Side-chain replacements in a minibinder against the immunoglobulin-binding regulator

An arginine on a target loop was the most distinctive residue of this site, with two acidic binder side chains paired to its charge and a tyrosine lying against it. The target was the immunoglobulin-binding regulator of Enterobacteriaceae, and the binder was a 63-residue miniprotein. All structures and binding effects here were inferred by computation, and none was measured.

Target sequence: MLPEDIVHSLADWLSKMNDLEKIAALNSLQRFIHYHGPFRNEPVGCVQWIPAECVIANDYNPNTISPVERKILELSLLQDGFTQPIVVTVGRAEELHYHVMDGYQRYLLSQKPLLRKRLRGHIPVTIIRPQDDAIFSLMAAVTREQVIINTK

Starting binder: SKRERVIAAAKAVLKYAEKFKKLVKKNGSDGKRDNLNPEEEVVYDKLQDAYHDLIVERDRAAQ

Here is the predicted structure of the unmutated complex.
Amino acid sequence: MLPEDIVHSLADWLSKMNDLEKIAALNSLQRFIHYHGPFRNEPVGCVQWIPAECVIANDYNPNTISPVERKILELSLLQDGFTQPIVVTVGRAEELHYHVMDGYQRYLLSQKPLLRKRLRGHIPVTIIRPQDDAIFSLMAAVTREQVIINTK
Amino acid sequence: SKRERVIAAAKAVLKYAEKFKKLVKKNGSDGKRDNLNPEEEVVYDKLQDAYHDLIVERDRAAQ
């Protein structure tokens, strides 16, 4: 059971918010709990709801699912919603976005008008950590470019 | 403003990237994800979170 002062503060914080603000708050809470919990190396513990535009879906195998399988998957999303996040990682190029590692078909289906409206343009992702410190040097280089662009 | 949030996120990325680099050098570690000690893990997580914020805020600013 949460301490009473925490419950009061959370209720007050959330009560002032519209749906988009609540999504940002939900993401912040999930990151806070994940960071302070014992499962920091488990990405499923920190699902983030982000705009679909933050992700590039590279389709290495664009036709790996039949039309029937795709329809079943669409009906599952409509009826059950997202039961698993889309798995993403930091891109390898000098692009400031995530790349899809798993869930490509669910990503595409989520962008159909009915689902996109229901999801408010957001998708649930888990972000796998890069394996190589070289990718963090690339992130810093891309970021320096963004600072230059945004301070001119 | 949207531009200010992008700049703030970018500054956080640069801050933690530099801090991570210095910490890895100080400890003599290889900086690889699987070999980080707890102090390095904290800085790694903050860097990743800042980069996530930069991605999201850049997208919002482009709307």

That arginine was Arg129. The binder's second helix ran past it, also meeting target Arg31, Arg40 and a largely nonpolar surface around Val90, Leu96, Tyr98 and Ile127. The first helix leaned on target Thr143 and Asn150. Each mutant was compared with the parent sequence, meaning the best design up to that point.

1. The replacement p.Gln48Phe, in the second helix, increased predicted affinity greatly. Glutamine had only grazed target Ile127, Arg129 and Phe136, whereas phenylalanine sat against Ile127, Arg129 and Pro130. The ring probably filled space that the polar amide had used poorly. Binder Arg33 stopped packing against Arg129, and binder Arg58 lost its hydrogen bond to the target Leu96 backbone, but this mutant became the parent sequence.

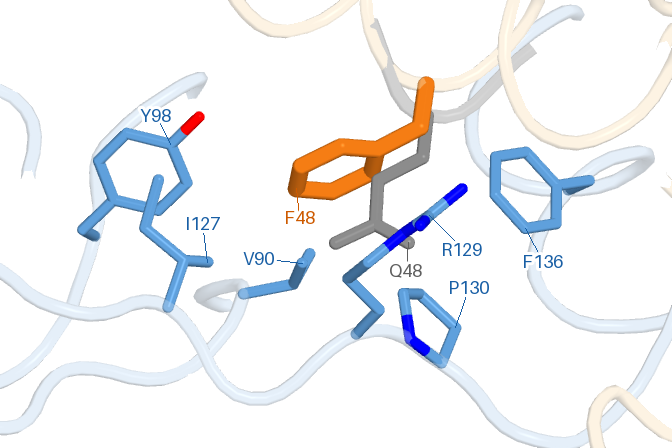
The p.Gln48Phe site, with the old side chain gray, the new one orange and target residues including Ile127, Arg129 and Pro130 blue. Dashes in these pictures mark polar contacts in a single prediction; the text counts only contacts that most of the models share.

2. With p.Phe20Asn, in the first helix, the design was a far poorer predicted binder. Phenylalanine had rested against target Asp133, and the mutant could not be placed reliably on the target. That contact hardly explains so large an effect, so the ring may also have supported the binder's own fold.

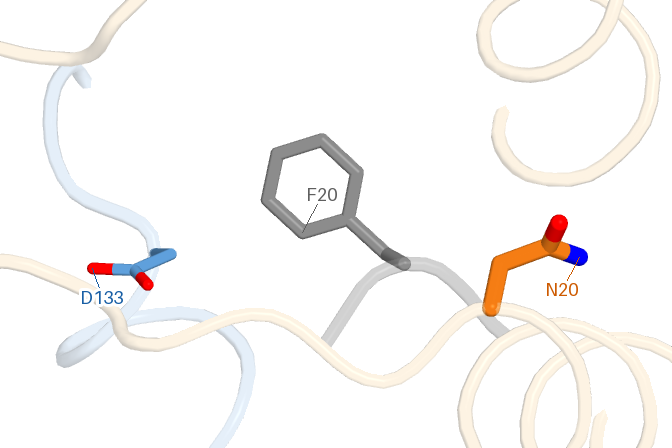
The p.Phe20Asn mutant overlaid on the parent pose, beside target Asp133.

3. Shortening a second-helix side chain by p.Val56Ala decreased predicted affinity sharply. Valine had touched target Ile50, and no dependable binding mode emerged with alanine. A lone methyl group was presumably too small to maintain this hydrophobic contact.

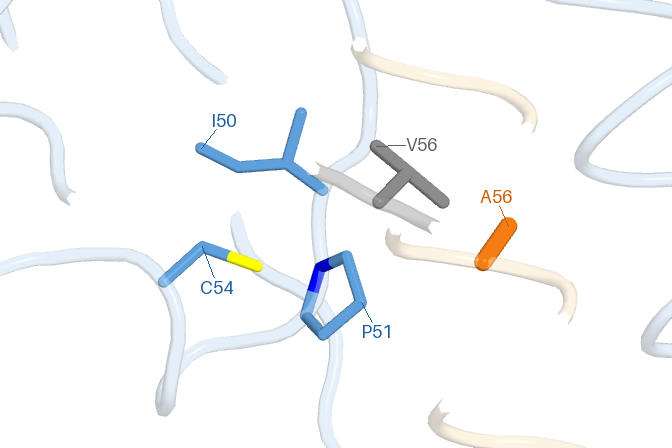
The p.Val56Ala site with target Ile50, Pro51 and Cys54.

4. A mutant combining p.Phe48Ile and p.Tyr51Arg was far inferior by the score. It removed both the ring against target Ile127, Arg129 and Pro130 and, a helical turn away, the ring against target Val90, Leu96 and Met139. Its placement was uncertain. Lost aromatic packing was a plausible cause, though the two effects could not be separated.

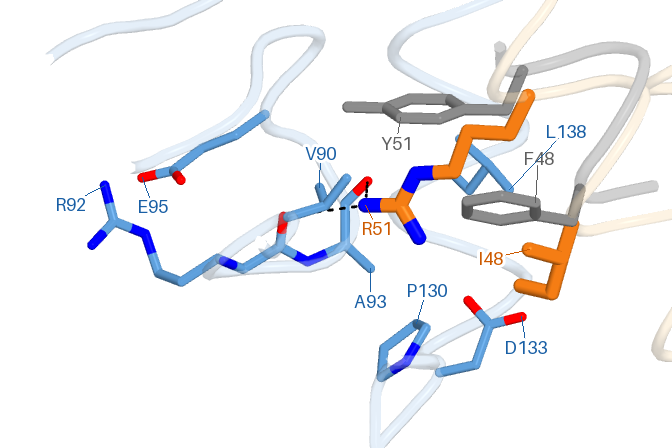
The p.Phe48Ile and p.Tyr51Arg sites near target Val90, Ala93 and Pro130.

5. On its own, p.Phe48Arg gave a much poorer predicted binder. The phenylalanine contacts gave way to a complex with no trustworthy geometry. Arginine would have brought positive charge next to target Arg129 and nonpolar Ile127, which suggests that bulk alone was insufficient here.

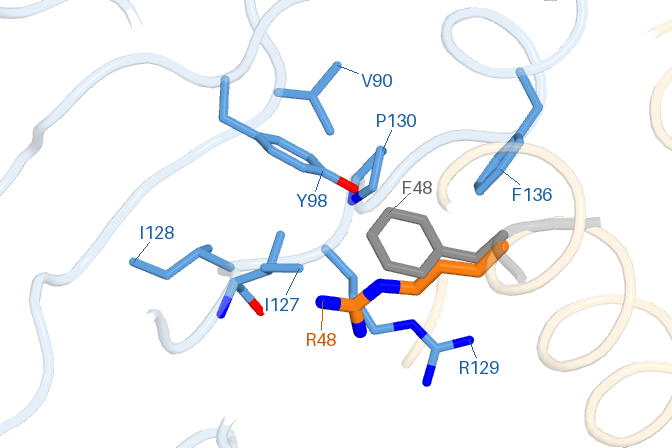
The p.Phe48Arg mutant on the parent pose, among target Ile127, Arg129 and Pro130.

6. Together, p.Arg33Asn in the loop and p.Asp49Tyr in the second helix decreased predicted affinity. Asparagine kept the packing and backbone hydrogen bond with target Gln131 but lost the bond to the Arg129 backbone. Tyrosine lay against target Arg31, giving up aspartate's salt bridge to it and its contacts with target Tyr35. Binder Glu41 also stopped packing against target Arg40. Either replacement could have contributed.

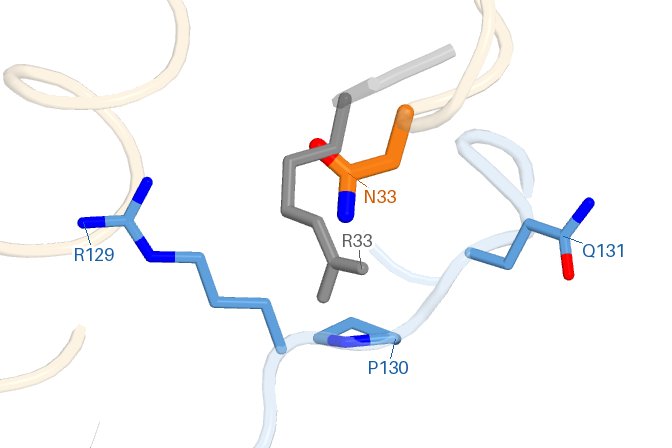
The p.Arg33Asn site with target Arg129, Pro130 and Gln131.

7. The pair p.Phe48Val and p.His52Arg was greatly inferior by the score. In the second helix, histidine had hydrogen-bonded to target Tyr98 and touched both it and the target's own Gln48. The mutant had no convincing bound arrangement. Valine may have underfilled the phenylalanine's space, and arginine may have been too long for the histidine's.

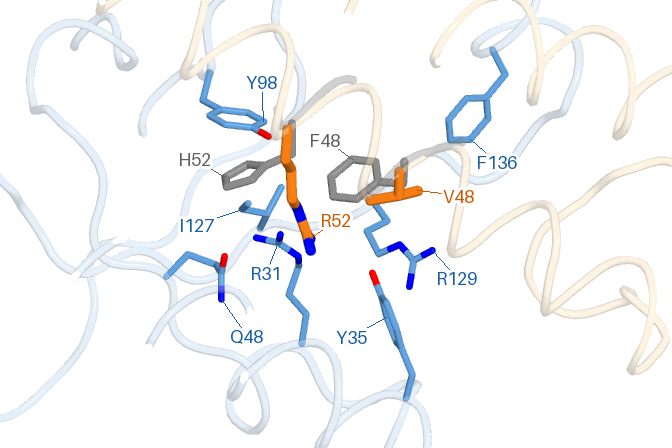
The p.Phe48Val and p.His52Arg replacements on the parent pose, with target Gln48, Tyr98 and Ile127.

8. Predicted affinity decreased with p.Asp49Met. Methionine still touched target Tyr35, but could reproduce neither aspartate's hydrogen bond to it nor the salt bridge with target Arg31. Elsewhere, binder Phe20 gained contact with target Phe136, and binder Glu41 lost its packing against target Arg40. This single replacement pointed to the value of the carboxylate at position 49.

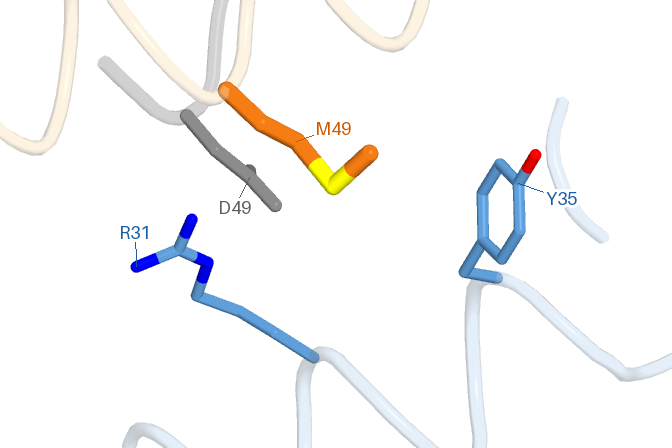
The p.Asp49Met site with target Arg31 and Tyr35.

9. One turn earlier in that helix, p.Asp45Ser made a poorer predicted binder. Aspartate had formed salt bridges with target Arg40 and Arg129, while serine kept the Tyr35 contact and offered only a hydrogen bond to Arg129. Binder Glu41 switched its salt bridge from Arg40 to Arg129, and binder Asp49 lost its hydrogen bond to Tyr35. A neutral hydroxyl apparently could not sustain this charged network.

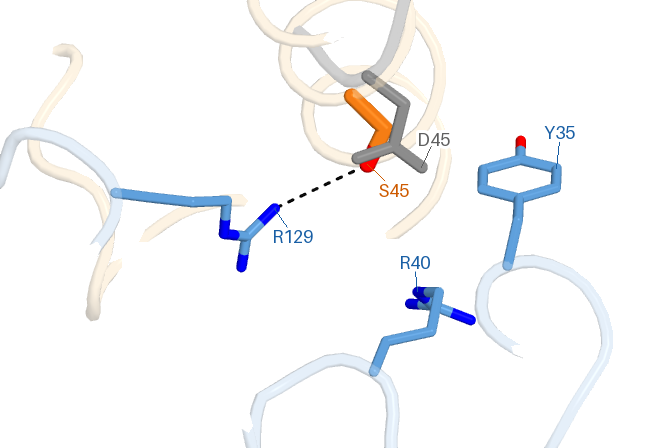
The p.Asp45Ser site with target Tyr35, Arg40 and Arg129.

10. Combining p.Phe48Tyr with p.Leu54Asn decreased predicted affinity steeply. Leucine, in the second helix, had contacted target Leu96 and Thr143, and the mutant's position was too uncertain to assign new contacts. The added hydroxyl might have crowded the space near target Ile127, or the polar amide might have spoiled leucine's packing. Tyrosine was never tested alone at position 48.

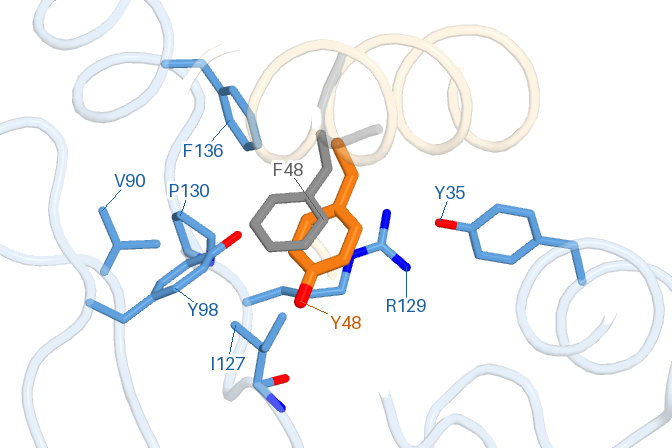
The p.Phe48Tyr replacement on the parent pose, near target Tyr98, Ile127 and Pro130.

11. Late in the second helix, p.Arg58Met left predicted affinity essentially unchanged. Both side chains lay against target Leu96, suggesting that this contact needed an aliphatic stretch more than a charge. The parent sequence kept its arginine.

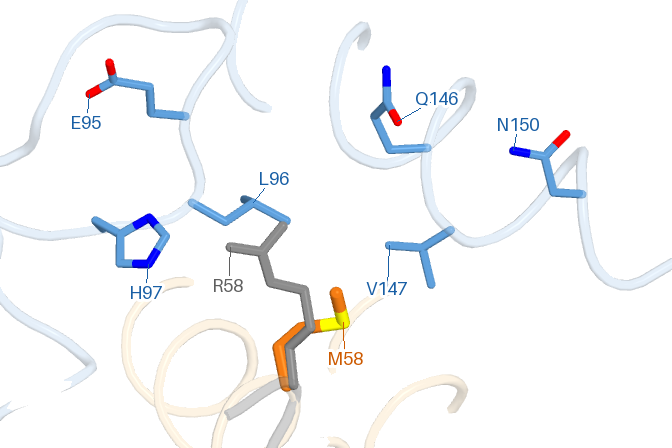
The p.Arg58Met site with target Glu95, Leu96 and His97.

12. The mutant carrying p.Glu41Arg and p.Tyr51Lys was a far poorer predicted binder. Glutamate, early in the second helix, had formed a salt bridge with target Arg40, and tyrosine had covered target Val90, Leu96 and Met139. No reliable complex was obtained. Charge repulsion at the first site and a charge on nonpolar surface at the second were both possible causes.

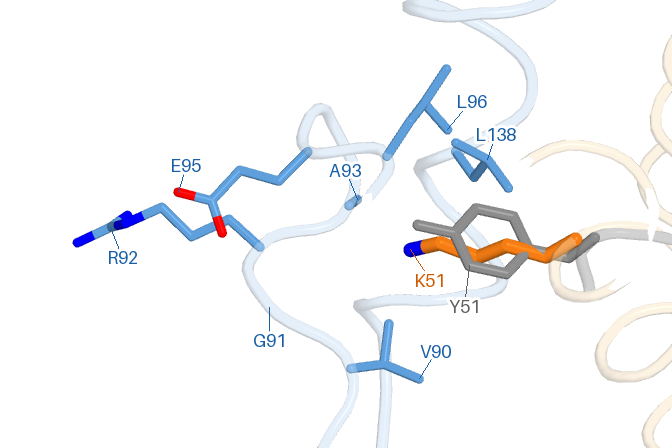
The p.Tyr51Lys site with target Val90, Ala93 and Leu96.

13. Introduced together, p.Ala17Lys and p.His52Asp were far inferior by the score. The first-helix alanine had only brushed target Phe136 and Ala140, while histidine had bonded to target Tyr98. The mutant's binding mode was unresolved. Lysine may have lacked room, or aspartate may have failed to replace the histidine ring.

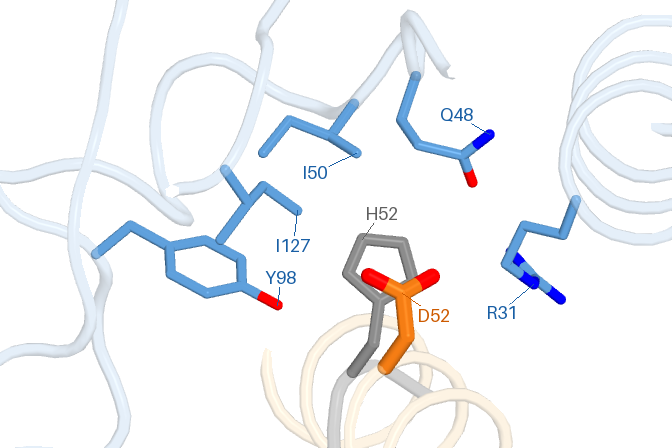
The p.His52Asp replacement on the parent pose, with target Gln48, Tyr98 and Ile127.

14. In the first helix, p.Val24Tyr decreased predicted affinity. Valine had scarcely reached target Asp133, and tyrosine hydrogen-bonded to it, but the binder shifted. Binder Arg3 and Ile7 gained contacts with target Ile149, while binder Val13 left target Thr143 and binder Leu14 left target Ala140 and Arg144. The new interactions seemingly did not repay the lost packing.

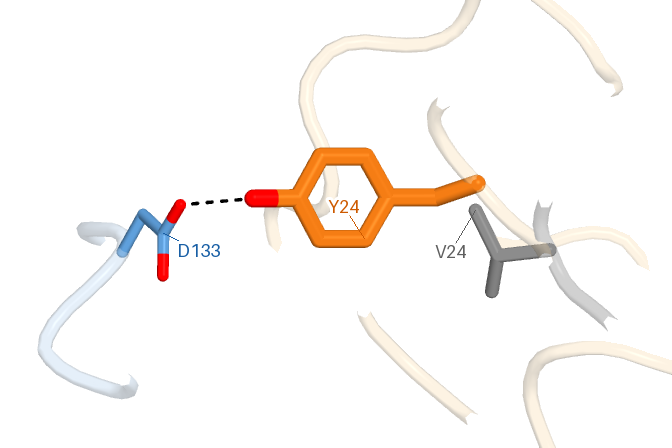
The p.Val24Tyr site beside target Asp133.

15. The loop replacement p.Arg33Val was inferior by the score. Valine still touched target Gln131, but the hydrogen bonds to the Arg129 and Gln131 backbones disappeared, as did the bond from binder Asp34 to Gln131. A branched side chain may have altered the loop shape on which those bonds depended.

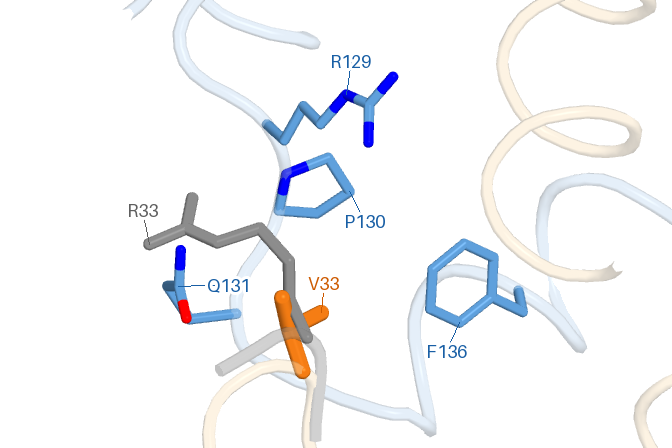
The p.Arg33Val site with target Arg129, Pro130 and Gln131.

16. Near the end of the second helix, p.Arg60Tyr made a better predicted binder. Arginine had no lasting target contact, whereas tyrosine rested on target Pro51 and hydrogen-bonded to target His122, probably extending the useful interface. Binder Asp49 gained a salt bridge with target Arg129, and binder Glu41 lost its packing against target Arg40. This mutant became the parent sequence.

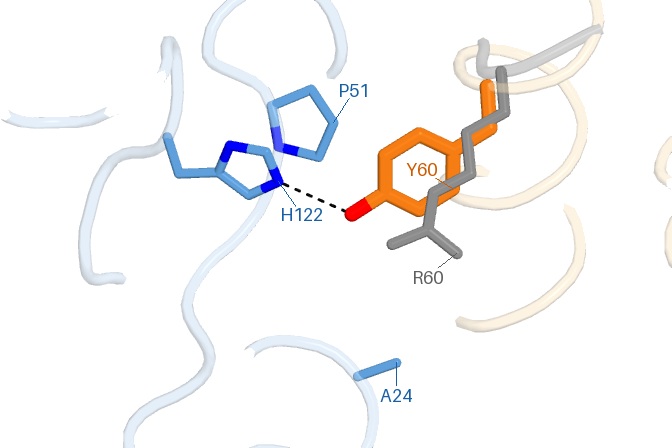
The p.Arg60Tyr site with target Pro51 and His122.

17. The combination of p.Glu41Gln and p.Asp59Val was superior by the score and was carried forward. Position 41 only skimmed target Arg40 before and after. At position 59, aspartate had sat close to the like charge of target Glu53, while valine kept the Pro51 and Cys54 contacts and packed against Glu53 too. Binder His52 lost contact with target Gln48. Relief of repulsion was a plausible explanation, but neither replacement was tested alone.

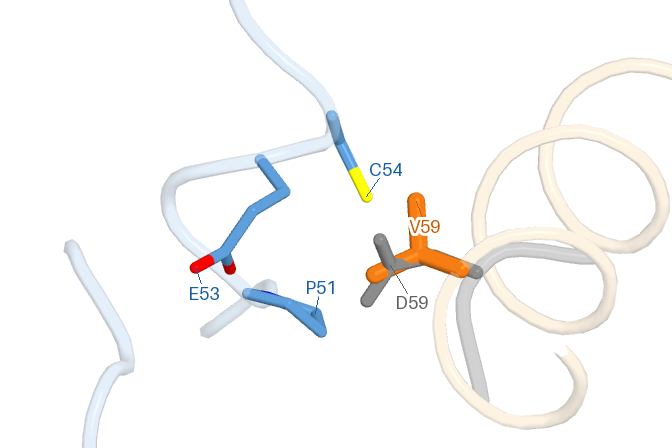
The p.Asp59Val site with target Pro51, Glu53 and Cys54.

The best design overall was mutant 17, carrying p.Glu41Gln, p.Gln48Phe, p.Asp59Val and p.Arg60Tyr. It was a far better predicted binder than the start, with a confidently modelled interface.

Final binder: SKRERVIAAAKAVLKYAEKFKKLVKKNGSDGKRDNLNPEEQVVYDKLFDAYHDLIVERVYAAQ

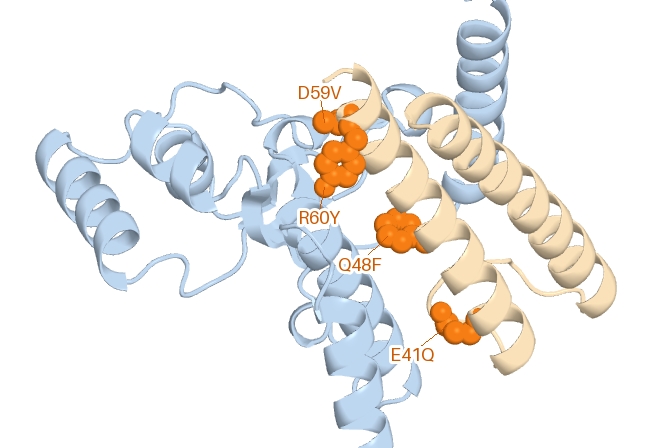
The whole final complex, with the target pale blue, the binder pale orange and side chains differing from the start as orange spheres.

For this target, the predictions favored an interface carried by the second helix, with phenylalanine at binder position 48 against target Ile127, Arg129 and Pro130. Aspartates at 45 and 49 suited the target's arginines, valine at 56 covered target Ile50, and tyrosine at 60 reached target Pro51 and His122. Outside that helix, binder Phe20 and Arg33 were worth keeping. Support for binder Tyr51, His52, Leu54 and an uncharged Val59 came only from contacts and paired replacements, while position 58 accepted either arginine or methionine. The predictions disfavored arginine at 48, removing the charge at 45 or 49, shrinking the hydrophobic residues at 20 or 56, and a bulky tyrosine at 24, even though it offered a new hydrogen bond.